# Nanobody side chains at the surface of an IrrE-like domain

The target is an IrrE N-terminal-like domain-containing protein.

Target sequence: MNDLLEYLMNYALEAGIGVIYDATLPSNAPSVSYAKSRIIIFNGNWARRFESPFILAHEIGHIVLQHRCSSLAAPTIKIKMEHEADVFATKIIWNYSTLIGVEYDNVCSFMQAFEIPNRMFETVRKLMRAC

Starting nanobody, numbered sequentially like the target: DVQLVESGGGLVNPGGSLRLSCAASGRTVSTYNMGWFRQAPGKEREFVVAILRGGFTIDAVSLEGRFTISRDNAKNTVYLQINSLRPEDTAVYYCASGPASRGGYIVNPNGYDYWGQGTLVTVSS

Predicted structure:
Amino acid sequence: MNDLLEYLMNYALEAGIGVIYDATLPSNAPSVSYAKSRIIIFNGNWARRFESPFILAHEIGHIVLQHRCSSLAAPTIKIKMEHEADVFATKIIWNYSTLIGVEYDNVCSFMQAFEIPNRMFETVRKLMRAC
Amino acid sequence: DVQLVESGGGLVNPGGSLRLSCAASGRTVSTYNMGWFRQAPGKEREFVVAILRGGFTIDAVSLEGRFTISRDNAKNTVYLQINSLRPEDTAVYYCASGPASRGGYIVNPNGYDYWGQGTLVTVSS
């Protein structure tokens, strides 16, 4: 768990992304990314701490994918961007599992080991088939 | 000794497609990060697309998805598929290899410690 979060923090640093770790935020305040400035405000007080690695990977995805969304953007564009960031997060965590040499024999064991949200089931299934 | 040898460059018409190859020796393409960069005359070397050890790919957003990386582990080779070619794609294309631990540097030349000699792609105007 801490090793994955450390990996993602190092990934962000290498990619030129500033991560501001703020433990003073409310426990339900979402982390936020600013793609133009390449900064993430990361909630260090998030109530469901097991979600933190996926949340960080998701916010990194917004910056790497250059997601810039004005208040005038259509809801479908925002939904697409959120899905793209979720896919990015799932793929980068999958890539991490290969770096540490751990093999998973089914979708659910991978998702449980890395706390991947259930909504990503099909994405993980496709990743495992491609391997 | 690590060697990366690019091939497949040449003269192509606008709108066409081209596949470049990078044959590797001394490193296994499936266990290292592999990337494609390009350099037009008088310009800095520019990130095009890369694949991390685990199969995760990242491409330059400015290139609008026209560039795709793939690898053939049996041949120890990576490929760059270039579609919808434009005159501004004219450049020398370089294959690069870097440590799998440098994933965040994958878009930066500093993430790669071995480079091929390059293959020239010319898109006629």

All structures and binding effects here are model predictions, so experiments might tell a different story.

## CDR3 near the target's R38 and Q66

The first variant carries I106F in the binder's CDR3, and it is predicted to diminish binding. I106 has no steady contact with the target, and with the larger phenylalanine the model cannot settle on a bound arrangement. The contacts do not explain why. The starting design remains the current lead.

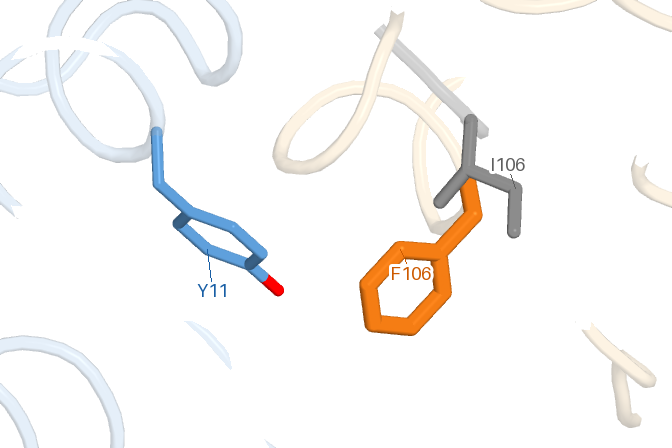
I106F near the target's Y11, with the old side chain in gray, the new one in orange and target residues in blue. These views use one predicted model apiece and draw its polar contacts as dashes; the text counts only contacts that most of the models share.

With N108D, also in CDR3, predicted affinity increases. N108 makes no lasting contact, whereas D108 forms a hydrogen bond to Q66 in a target loop. Aspartate is about the size of asparagine, but its charged carboxylate is a stronger acceptor, which plausibly suits the glutamine's amide. This variant becomes the current lead.

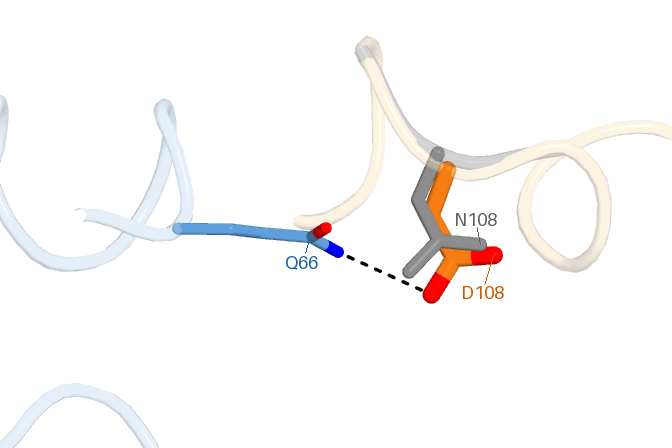
N108D and the target's Q66, with the old binder laid onto the new pose.

The CDR3 swap G104R ranks worse than the current lead. The binder's G104 hydrogen-bonds through its backbone to R38, on a target strand, but the arginine variant cannot be placed reliably. Glycine lets a backbone approach closely and bend in unusual ways, and a long side chain may prevent that. G104 stays.

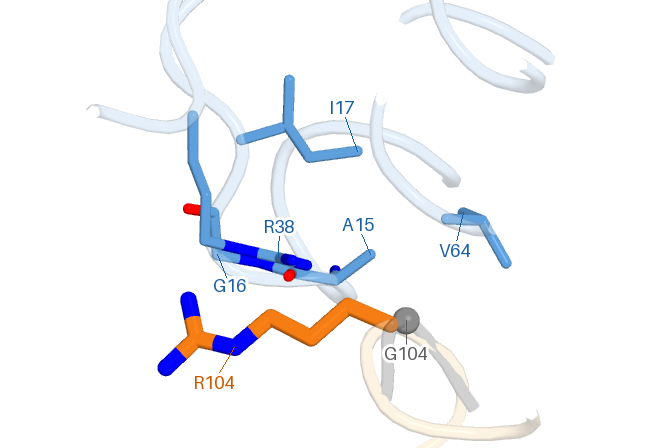
G104R laid onto the earlier design's pose, among the target's A15, I17, R38 and V64.

V107T makes the nanobody much less likely to bind, by the model. V107, in CDR3, rests against the target's L65 and Q66, and with threonine there the docking becomes uncertain. The two side chains have nearly the same shape, but one methyl becomes a hydroxyl. That suggests the spot beside L65 needs a nonpolar surface, and the current lead keeps its valine.

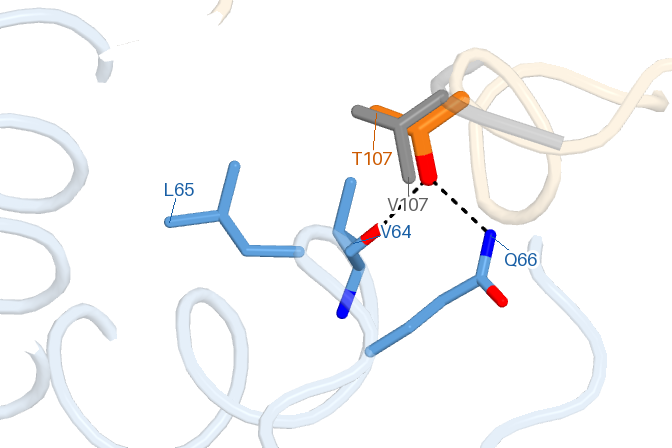
V107T beside the target's V64, L65 and Q66.

Returning to position 108, D108Y gives a far poorer predicted binder. Aspartate supplies the hydrogen bond to the target's Q66, while tyrosine leaves no dependable model of the complex. Since asparagine also trails aspartate, the position seems to favor a compact, negatively charged acceptor. D108 is retained.

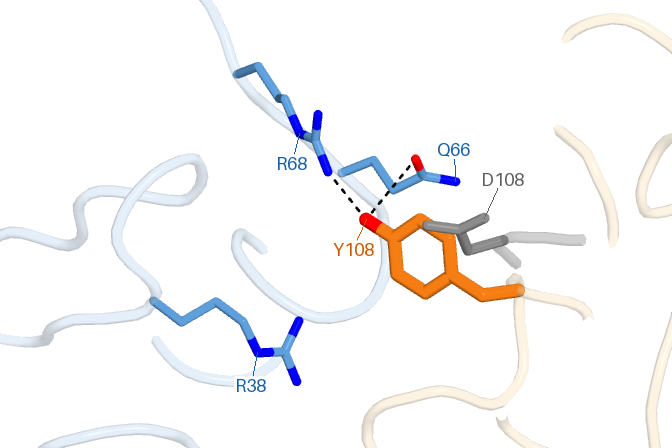
D108Y with the target's R38, Q66 and R68.

## The loops around the target's K91 and R38

The next variant combines D59E in CDR2 with S101G and I106V in CDR3, and predicted affinity decreases sharply. In the current lead, D59 forms a salt bridge with the target's K91, while S101 grazes E14 and I106 grazes V64. The variant has no trustworthy bound position. Glutamate keeps the charge but reaches farther, glycine loosens the loop, and valine trims nonpolar surface. Any of these could contribute, and none is carried forward.

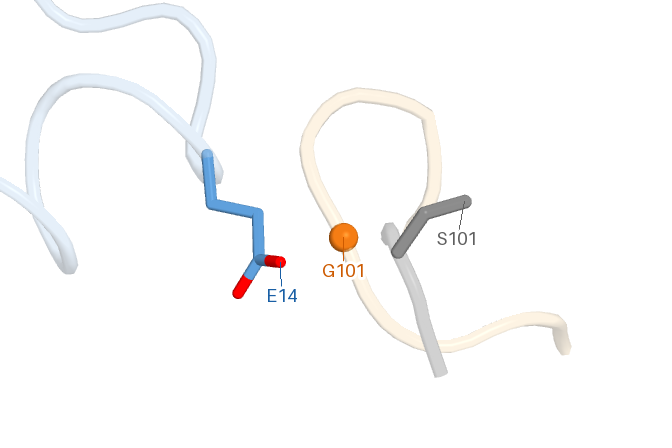
S101G near the target's E14, with the variant laid onto the earlier design's pose.

G104I ranks far worse than the current lead. Where glycine offers its backbone to the target's R38, isoleucine leaves the placement of the nanobody unresolved. Isoleucine is uncharged, so repulsion from R38 cannot explain both this result and the arginine one. Crowding or restricted backbone geometry fits both, and the swap is dropped.

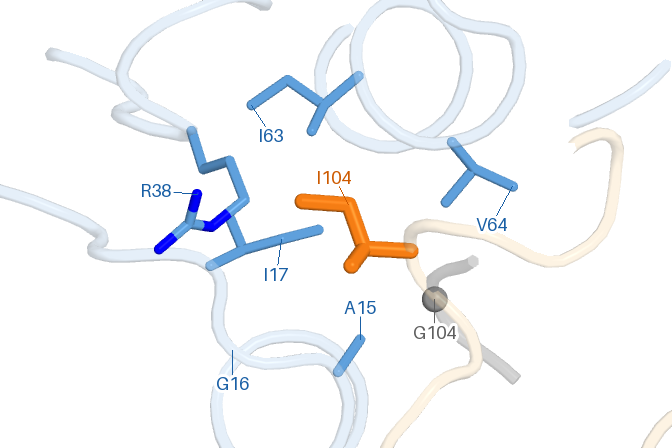
G104I among the target's A15, I17, R38, I63 and V64.

G104K is predicted to diminish binding greatly. Again, a design with a backbone hydrogen bond to the target's R38 gives way to one the model cannot dock with assurance. Arginine, isoleucine and lysine differ in charge and shape, yet all fall behind glycine. The simplest inference is that this position has little room for a side chain, and G104 remains.

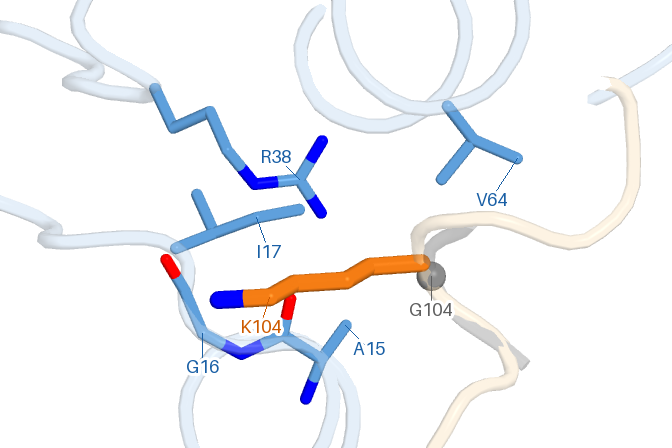
G104K laid onto the earlier design's pose, near the target's A15, I17, R38 and V64.

Together, G54Y in CDR2 and G103D and Y105L in CDR3 yield a poorer predicted binder. G54 only skims the target's N95, whereas Y54 lies against L99. G103 lightly touches Y11 and V64, and D103 keeps just the touch on V64. Y105 both hydrogen-bonds to R38 and leans on it, but L105 hardly reaches it.

Leucine has neither a hydroxyl nor a flat ring to lay against arginine, so the weakened R38 contact is a plausible cause, although the swaps are not tested separately. The current lead is unchanged.

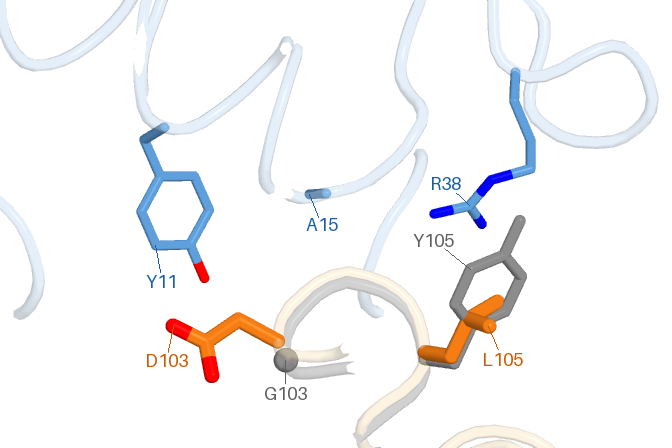
Y105L and G103D with the target's Y11, A15 and R38.

## The helical surface around the target's F88

In CDR2, F56Y makes binding much less likely, by the model. The binder's F56 nestles against F88, K91, I92 and N95 on a target helix, and the tyrosine variant finds no convincing fit. Tyrosine adds only a hydroxyl, but burying that group without a suitable partner is costly, and the ring tip may have no space for it. F56 stays.

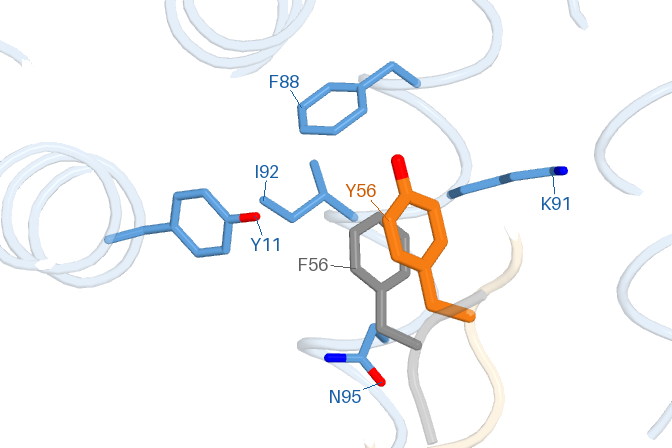
F56Y among the target's Y11, F88, K91, I92 and N95.

The nearby CDR2 swap I58F is predicted to boost binding greatly. I58 contacts only the target's F88, while F58 spreads across L65, V87, F88 and K91. The broad ring probably covers a hydrophobic patch that isoleucine leaves partly open, with lysine's carbon chain adding to that surface.

Other contacts appear too. The binder's framework residue V61 settles against the target's V87, and the backbones of F56 and G103 hydrogen-bond to the target's N95 and Y11, respectively. The whole nanobody seems to seat more closely. This variant is now the current lead.

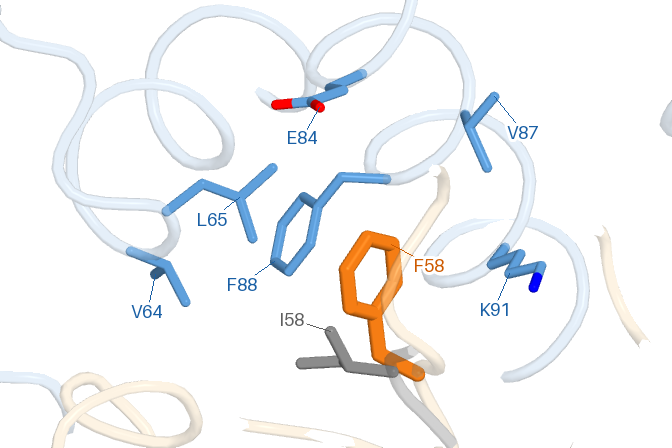
I58F with the target's V64, L65, E84, V87, F88 and K91.

Tried with F58 in place, F56Y ranks far worse. F56 here has its contacts with the target's F88, K91, I92 and N95, plus the backbone hydrogen bond to N95. With Y56, the bound arrangement is once more in doubt. A better neighbor apparently does not make the hydroxyl acceptable, and the current lead stands.

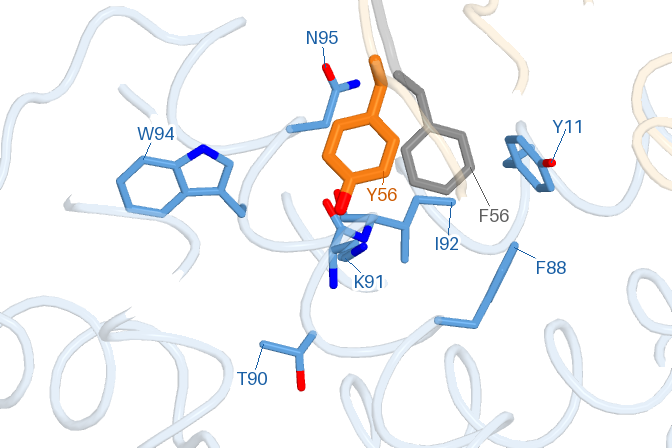
F56Y laid onto the earlier design's pose, near the target's Y11, F88, K91, I92 and N95.

When I106F is made in this current lead, predicted affinity increases. I106 now sits against the target's V64, and F106 extends that contact to L65 and F88, the same patch that F58 covers. The backbone hydrogen bonds from the binder's F56 to N95 and G103 to Y11 are lost, so the added nonpolar contact appears to outweigh them.

This swap ranks worse in the starting design, which lacks both D108 and F58. Those changes may position CDR3 so that the ring has a surface to meet. A swap's value can depend on its surroundings, and here F106 joins the current lead.

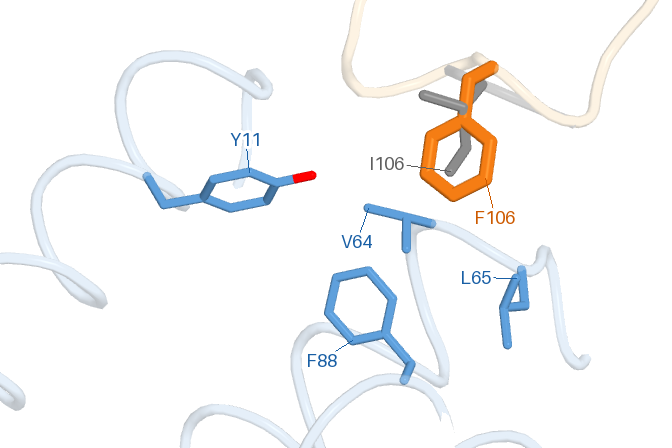
I106F among the target's Y11, V64, L65 and F88.

With both F58 and F106 present, F56Y gives a much poorer predicted binder. This time the modelled complex shows what shifts. F56 contacts the target's F88, K91, I92 and N95, but Y56 keeps only N95 and meets Y11 instead. The binder's F58 also loses L65 and V87. The hydroxyl seems to push the ring out of its site and disturb its neighbor, consistent with the earlier tyrosine results. F56 is kept.

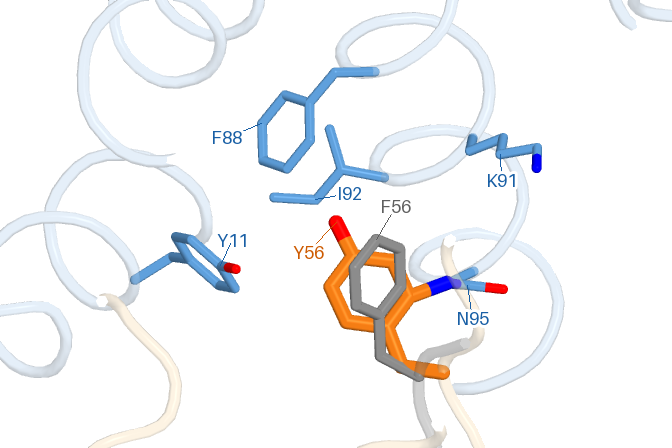
F56Y with the target's Y11, F88, K91, I92 and N95.

## CDR2 near the target's Y11 and E14

A variant with L52M and G55A in CDR2 and G98A in CDR3 is more likely to bind, by the model. L52 brushes the target's Y11, while M52 has no persistent contact. Position 55 just reaches N95 as either glycine or alanine, and position 98 makes no steady contact in either form.

The visible gain lies elsewhere, in a new salt bridge between the binder's R53 and the target's E14. Alanines can stiffen loops, and changes flanking R53 may reorient it, but no single swap can be credited. All three are carried forward.

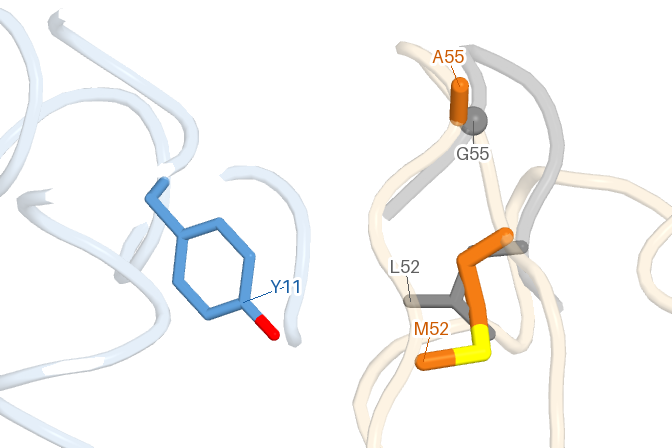
G55A and L52M near the target's Y11.

## What the interface asks of a binder

That last variant is the best design overall. It carries L52M, G55A, I58F, G98A, I106F and N108D, ranks far better than the start, and has a confidently predicted interface.

Final sequence: DVQLVESGGGLVNPGGSLRLSCAASGRTVSTYNMGWFRQAPGKEREFVVAIMRGAFTFDAVSLEGRFTISRDNAKNTVYLQINSLRPEDTAVYYCASAPASRGGYFVDPNGYDYWGQGTLVTVSS

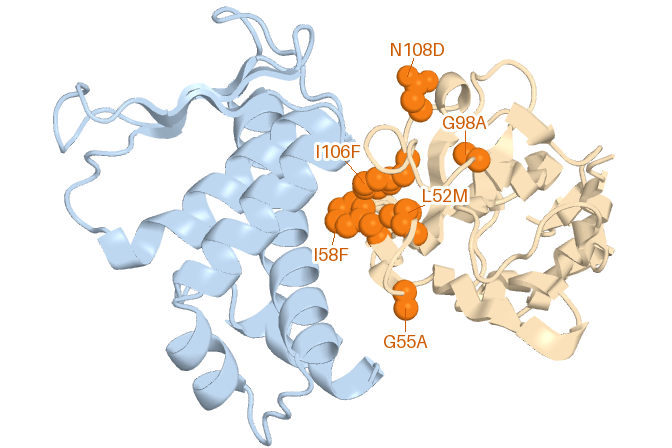
The final complex, with the target in pale blue, the binder in pale orange and side chains that differ from the start as orange spheres.

The predictions favor a nonpolar center built from phenylalanines. The binder's F56 meets the target's F88, K91, I92 and N95, and F58 covers L65, V87, F88 and K91. F106 adds contact with V64, L65 and F88, though it helps only in the design that already has F58 and D108. Valines extend the surface, with binder V107 against L65 and Q66, and V61 against E84 and V87.

Around this center, the modelled complex pairs polar groups. The binder's R53 and D59 form salt bridges with the target's E14 and K91, respectively, and the short, acidic D108 hydrogen-bonds to Q66. The target's R38 is held by the backbone of G104 and by the aromatic, hydrogen-bonding Y105.

The predictions argue against adding a hydroxyl at binder positions 56 or 107, putting a bulky side chain at 104, or placing tyrosine at 108. With less certainty, since they are changed only alongside other residues, they also favor leaving D59 and Y105 as they are.